# Substitutions in a minibinder against a Bacillus tropicus cupin

The target is a cupin domain-containing protein from Bacillus tropicus.

Target sequence: MKINKGSFILINLKEKEYPYEVHESAEEMIIAFQGSFVLETEIESVIIPEGSMITIPKGVKHRFGNESNALILVAFG

Starting binder sequence: HLQYIQRPSSLLTTLKILKPYFERDVSKKVSKEDRKRVNELFDEAIKAAENNDKKSLLKSVRELKSVFKKLGSIAKDYEAVAKPILKVLKNQ

Predicted starting complex, target first:
Amino acid sequence: MKINKGSFILINLKEKEYPYEVHESAEEMIIAFQGSFVLETEIESVIIPEGSMITIPKGVKHRFGNESNALILVAFG
Amino acid sequence: HLQYIQRPSSLLTTLKILKPYFERDVSKKVSKEDRKRVNELFDEAIKAAENNDKKSLLKSVRELKSVFKKLGSIAKDYEAVAKPILKVLKNQ
Repeated sequence: MKINKGSFILINLKEKEYPYEVHESAEEMIIAFQGSFVLETEIESVIIPEGSMITIPKGVKHRFGNESNALILVAFG
Repeated sequence: HLQYIQRPSSLLTTLKILKPYFERDVSKKVSKEDRKRVNELFDEAIKAAENNDKKSLLKSVRELKSVFKKLGSIAKDYEAVAKPILKVLKNQ
């Protein structure tokens, strides 16, 4: 996943395998704009339904689940 | 551990996030007139979304998209988000 240099990025998540990522310097906020996505960490997997937002703390390794199918908005604080 | 916030609609959630990002990243780089107009339109759109007022929401987001397009590259990402908002509204 590439992060724009701007304030946010709009991504169409498709069903595929995503690599784990971690962000040490900023929280990551992710909104399910259309559809739902899955967020996986090393210890849990959470379904984020349409209209919901999740915040990923600094240092938390995460990835999108391969069953995700959503238009999401990602922003870093 | 992870916490997520359940919100009543994706449109309202999106608008509430976009406004402060625009204020942080774009507002200082555009005219006072355009800044004031965008802020008023965001507020109208958020109020319309809270009230489930589809007609007002459609109007305000169309106007926002037009202003973002006028502002050019500095607001390109905001125009890009406005397009799917309008698509969702027309599908209702």

All structures and binding effects described here come from computation rather than experiment.

## H1N/Y21Q

In the starting design, which is the first baseline, binder H1 only grazes target E44. Binder Y21, in helix 1, rests against target S7, F8 and A75 and hydrogen-bonds to the backbone of F76.

The mutant is predicted to bind more weakly, and it cannot be placed reliably on the target. Losing the broad tyrosine ring is a plausible cause, although H1N may contribute.

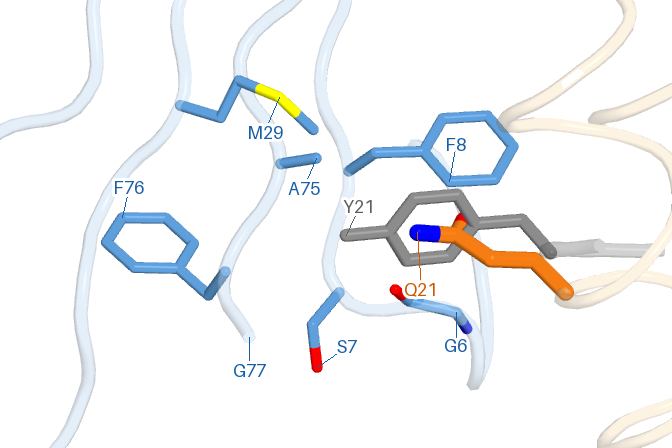
Y21Q near target S7, F8, A75 and F76, with the old side chain in gray, the new one in orange and target residues in blue. Dashes in these pictures mark polar contacts in a single prediction; the text follows the consensus of the predictions, so the two can differ.

## R24W/Y78F

Binder R24 makes slight contact with target S7, while Y78, in helix 4, leans on target F8.

The calculation disfavors this pair and leaves its binding geometry uncertain. Tryptophan may fit poorly at the interface edge, or the tyrosine hydroxyl may matter; the mutant cannot distinguish these possibilities.

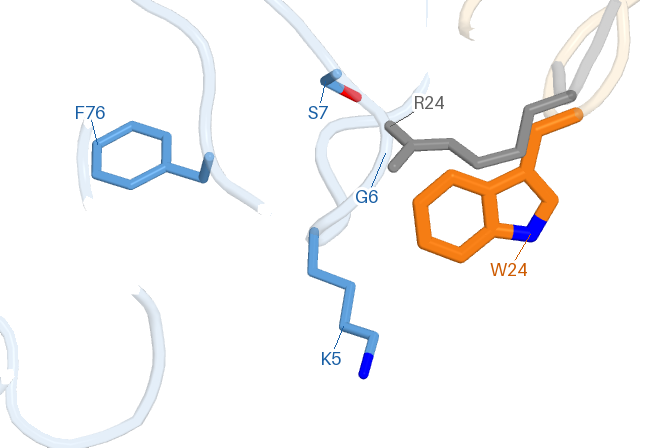
R24W with target K5, G6, S7 and F76.

## S9D/I85K

The binder's loop residue S9 brushes target G51, and I85 in helix 4 lies against target F33.

Predicted affinity falls, and no dependable complex emerges. Both substitutions introduce charge. Lysine beside a hydrophobic ring is the more obvious suspect, since shielding a charge from water is costly.

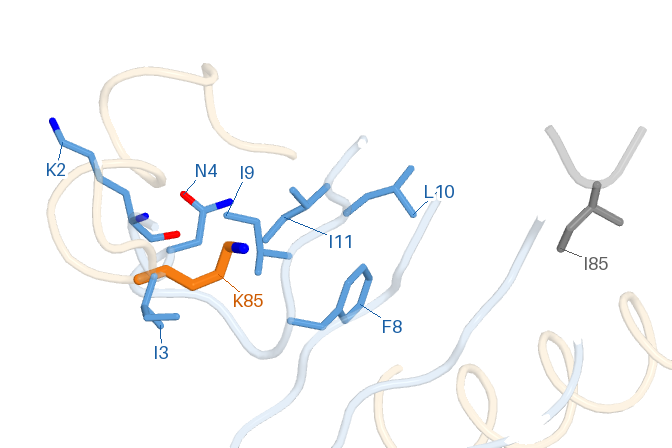
I85K overlaid on the earlier design's pose, with target residues including F8, I9, L10 and I11.

## Y4L

Y4, in the binder's N-terminal loop, covers target V46, I48, S52 and I54.

The modelled interaction is essentially unchanged, and the baseline stays. Leucine retains only the I48 contact, but neighboring binder I5 now meets target M53. A smaller hydrophobic side chain apparently suffices, perhaps helped by that compensation.

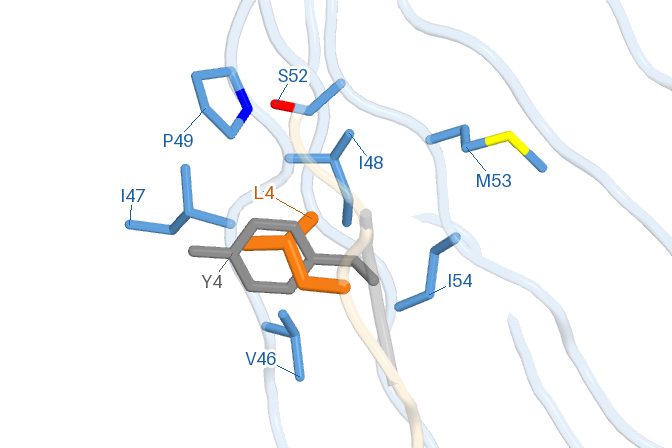
Y4L with target V46, I48, S52, M53 and I54.

## Q6L/D25S

Binder Q6 hydrogen-bonds to target S52, whereas D25 in helix 1 has no consistent partner on the target.

This mutant is expected to be a weaker binder, and its position is poorly defined. Leucine cannot make a side-chain hydrogen bond, which could explain the result, though an effect of D25S is not excluded.

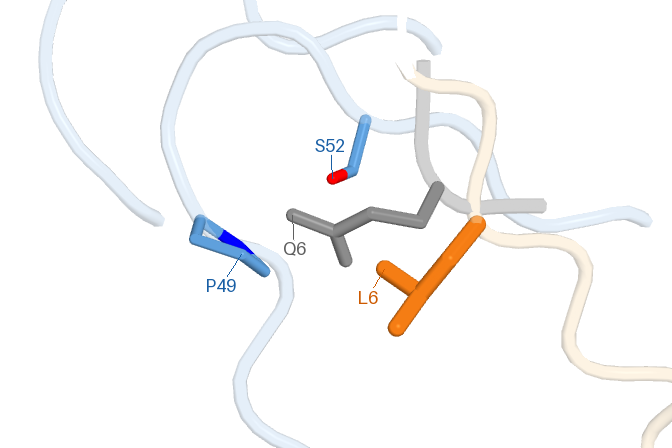
Q6L with target P49 and S52.

## L2M/L18E

Binder L2 nestles among target L39, T41, E44 and I54, with a backbone hydrogen bond to E44. L18, in helix 1, touches target F8.

The modelled interaction gets weaker, with no trustworthy arrangement of the chains. Methionine preserves hydrophobic character, so the carboxylate introduced beside F8 seems the likelier problem.

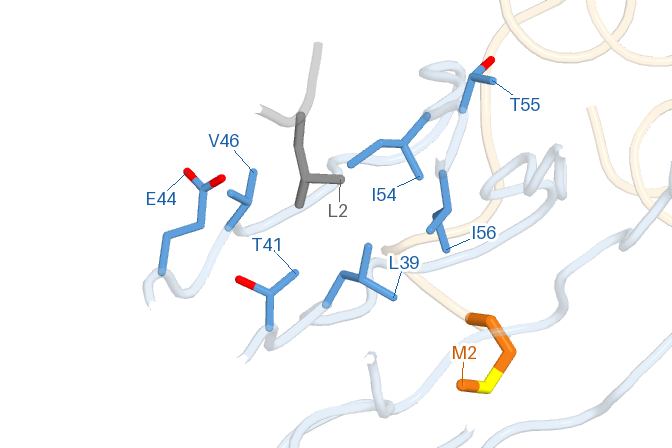
L2M overlaid on the earlier design's pose, with target L39, T41, E44 and I54.

## L11K

Binder L11, in helix 1, contacts target F33.

Predicted affinity stays about level, and the baseline is retained. The mutant's placement is uncertain, however, so this is weak evidence that the site accepts lysine. Its long side chain might let the charge escape into water.

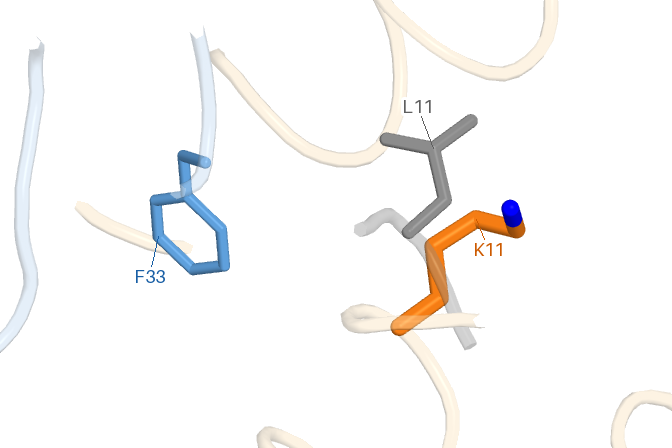
L11K with target F33.

## D25Y/P84M

Binder D25 still lacks a regular target contact, and P84 in helix 4 sits against target F33 and L71.

The mutant is predicted to bind more tightly and becomes the baseline. Y25 reaches target K5 and G6, while M84 keeps proline's partners and adds L10. Binder I17 gains target F8 and M53, and Y21 trades contact with target S7 for F76. The larger side chains probably bury more surface, and methionine may suit the helix better, but this mutant does not separate their contributions.

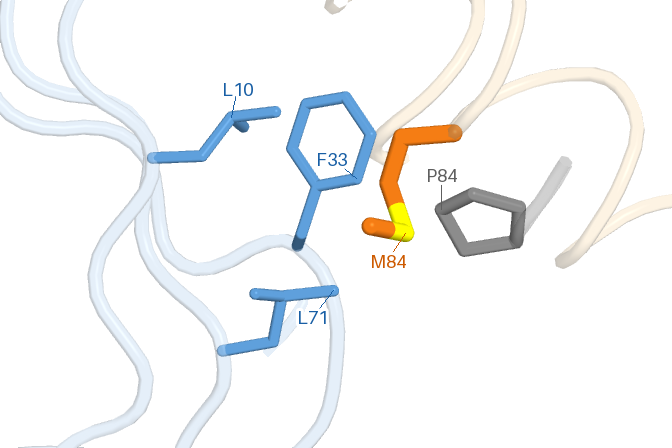
P84M with target L10, F33 and L71.

## R7Q/V81A

Binder R7 forms a hydrogen bond with target G51, backbone to backbone. In the new baseline, binder V81 fits against target F8 and L73.

Predicted affinity drops. Q7 preserves the backbone bond, but A81 no longer holds any persistent contact. Alanine is probably too short to fill the hydrophobic space that valine occupies, although R7Q is not tested alone.

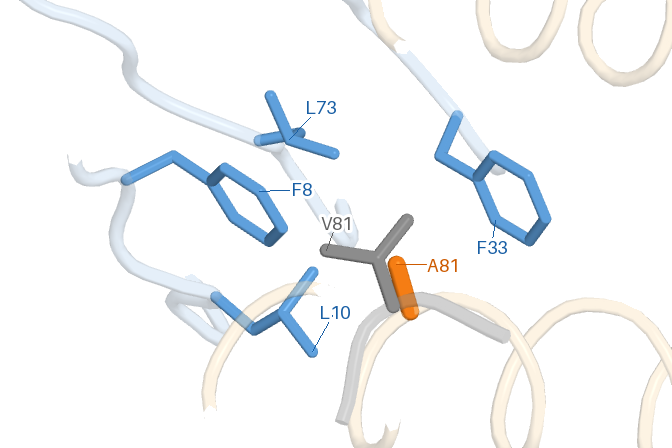
V81A with target F8, L10, F33 and L73.

## Q3E/Y4K

Binder Q3 skims target I54, and Y4 spreads across target V46, I48, P49, S52 and I54.

The calculation disfavors the mutant. E3 only grazes target T55, and K4 finds no stable partner. Leaving this largely hydrophobic patch uncovered is the likely cost, possibly compounded by the added glutamate.

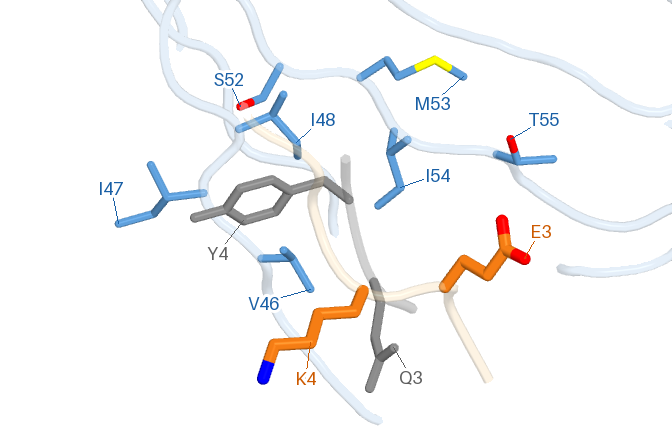
Q3E/Y4K with target V46, I48, S52, I54 and T55.

## R7G

Binder R7, in the loop leading into helix 1, engages target G51 through its backbone.

Predicted affinity rises sharply, and R7G joins the baseline. The G51 bond survives. Binder S10 gains hydrogen bonds to the backbones of target A32 and G51, and L2 reaches target P57. Meanwhile, binder I17 loses target M53, and Y21 loses F76 and G77. Glycine permits backbone angles that other residues resist, so it may let the loop and the start of the helix settle more closely.

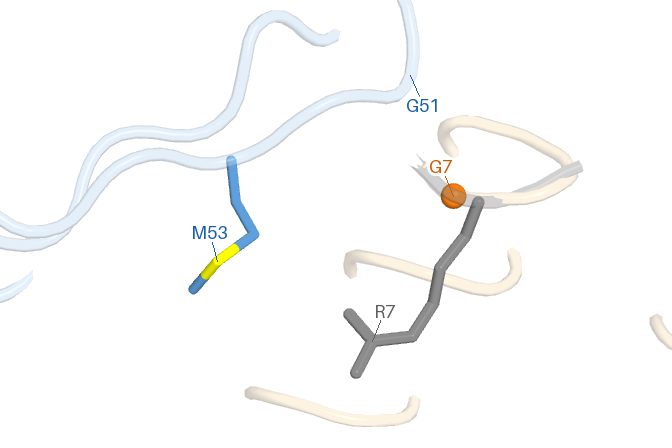
R7G with target G51 and M53.

## L2P/L18Y

Binder L2 now touches target T41, I54 and P57 and retains its backbone bond to E44. Binder L18 remains against target F8.

The mutant is expected to be a much weaker binder, and its docking is unreliable. Proline restricts the backbone and lacks an amide hydrogen, while tyrosine may crowd F8. Either change could be responsible.

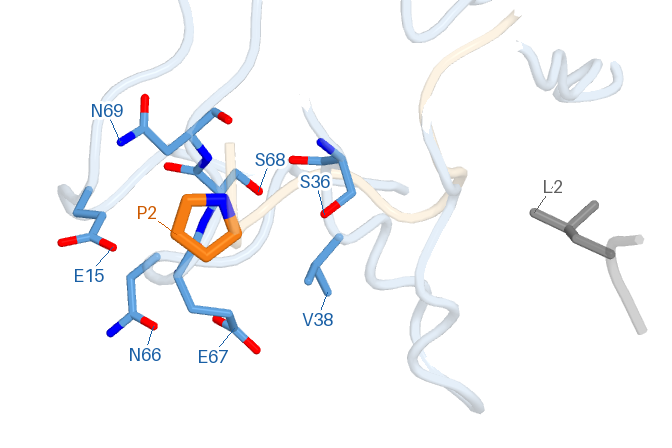
L2P overlaid on the earlier design's pose, with target residues including E15, S36, V38 and N66.

## Y4K

In the current baseline, binder Y4 lies over target I48, P49, S52 and I54.

With this substitution alone, the modelled interaction gets weaker. K4 hydrogen-bonds to the backbone of target I47 but gives up the ring's contacts. Binder H1 and L2 lose their hydrogen bonds to target E44, and L2 shifts from P57 toward L39, E44 and I56. Since leucine was tolerated earlier, position 4 seems to need hydrophobic character more than a ring.

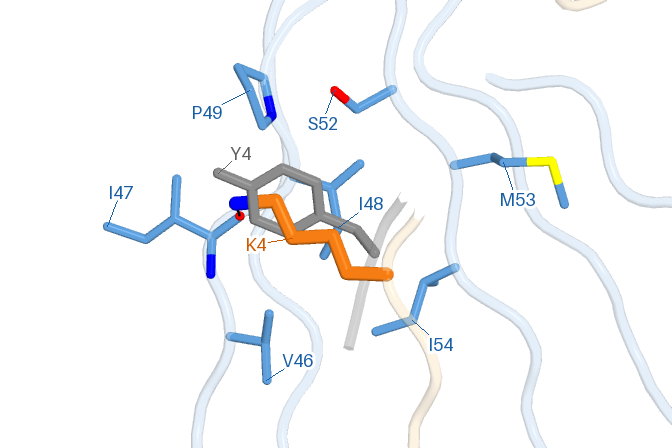
Y4K with target I47, I48, P49, S52 and I54.

## L11Y

The side chain of binder L11 rests on target F33.

The calculation favors tyrosine, and this mutant becomes the baseline. Y11 keeps the same partner. Elsewhere, binder Y21 regains target F76 and V88 contacts target Q34, while Y78 loses a hydrogen bond to the backbone of target G6. An aromatic ring may offer F33 a broader face than leucine or lysine can, though the contacts alone do not settle the reason.

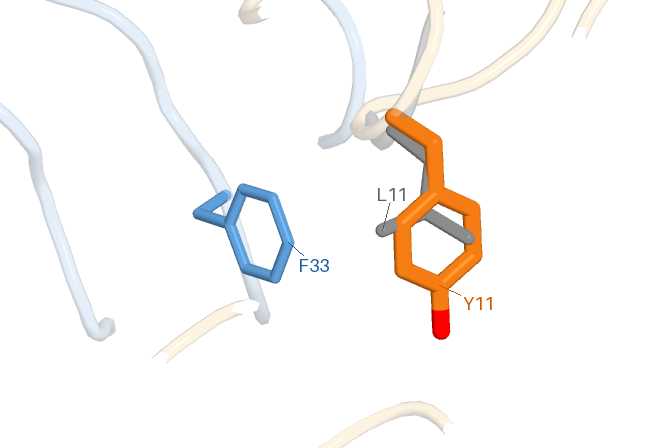
L11Y with target F33.

## G7E/M84S

Binder G7 holds the backbone bond to target G51, and M84 spans target L10, F33 and L71.

Predicted affinity falls steeply. E7 keeps the bond, but S84 makes only faint contact with L10 and F33. Binder I5 and T13 both lose target M53, and new hydrogen bonds from Q6 and Y21 to the target backbone do not compensate. The pair probably sacrifices both loop freedom and hydrophobic burial.

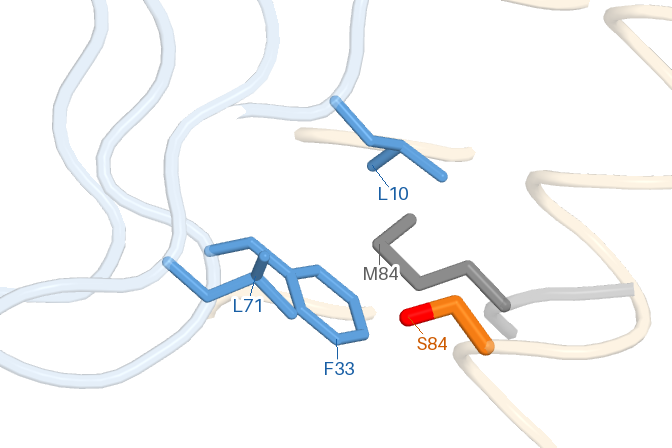
M84S with target L10, F33 and L71.

## I17V/Y78D

Binder I17 lies against target M29, I31 and M53, and binder Y78 against target F8.

The mutant is predicted to bind far more weakly, and no reliable complex is obtained. Valine trims a well-surrounded side chain, while aspartate replaces a ring with a charge next to F8. Both could erode hydrophobic packing, in unknown proportions.

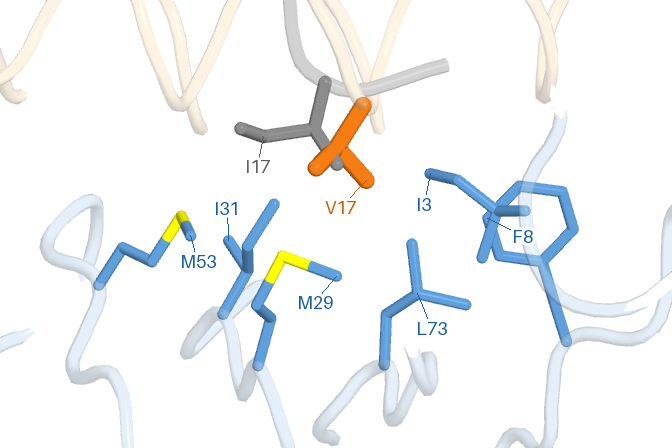
I17V with target F8, M29, I31, M53 and L73.

## M84P

This substitution restores the starting proline in place of binder M84, which contacts target L10, F33 and L71.

The modelled interaction gets much weaker. P84 only brushes F33 and L71. In helix 1, binder S10 loses its bond to the backbone of target A32, and T14 loses target F33. This single change shows that methionine matters in the present baseline, probably because it reaches hydrophobic surface that neither proline nor serine can fill.

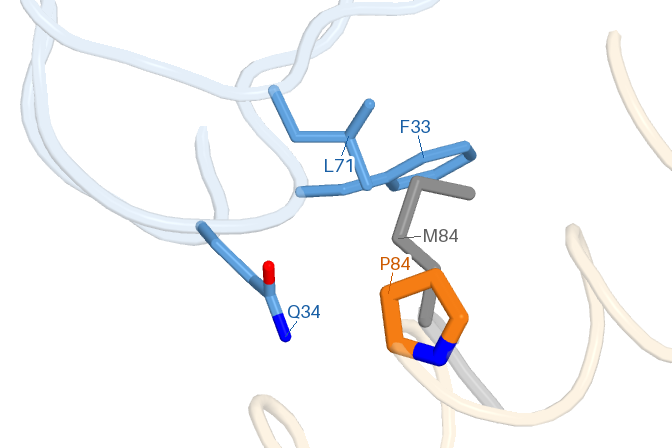
M84P with target F33, Q34 and L71, with the old binder overlaid on the new pose.

## T13N/Y25W

Binder T13 touches target I31 and M53 and hydrogen-bonds to the backbone of G51. Binder Y25 lies along target K5 and G6.

The calculation strongly disfavors this mutant. W25 keeps tyrosine's partners, but N13 retains only a glancing contact with M53, and binder V81 loses target L73. T13N is therefore the likelier cause: threonine offers both a methyl group for packing and a hydroxyl for hydrogen bonding.

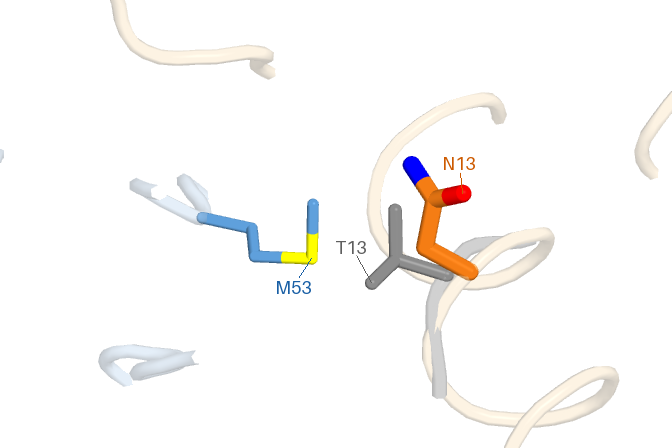
T13N with target M53, with the old binder overlaid on the new pose.

## What this target wants from a binder

The best design carries R7G/L11Y/D25Y/P84M. It is predicted to bind far more tightly than the starting design, and its interface is modelled with confidence.

Final binder sequence: HLQYIQGPSSYLTTLKILKPYFERYVSKKVSKEDRKRVNELFDEAIKAAENNDKKSLLKSVRELKSVFKKLGSIAKDYEAVAKMILKVLKNQ

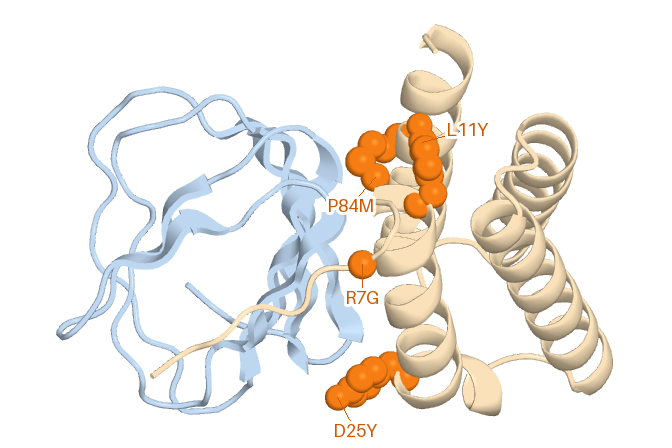
The final complex, with the target in pale blue, the binder in pale orange and side chains that differ from the start as orange spheres.

The predictions favor broad hydrophobic coverage of the target's strands. Around target F33, they prefer tyrosine at binder position 11 and a long nonpolar methionine at 84, which also reaches target L10 and L71. Binder I85 adds to this cluster. Target F8 is covered by binder L18, Y21, Y78 and V81, while binder I17 meets target M29, I31 and M53, and Y25 extends the interface to target K5 and G6. Support for retaining these residues comes from paired substitutions, so their individual importance is less certain.

In the binder's N-terminal loop, the predictions favor glycine at 7 and a hydrophobic residue at 4, over target I48. The preferred design also keeps L2 and the hydrogen bonds from binder I5, G7, S10 and T13 to the target backbone.

The changes to avoid, by these calculations, are lysine at binder position 4 and proline at 84. The paired mutants also caution against charges at 18, 78 and 85, smaller side chains at 17, 21, 81 and 84, proline at 2 and asparagine at 13.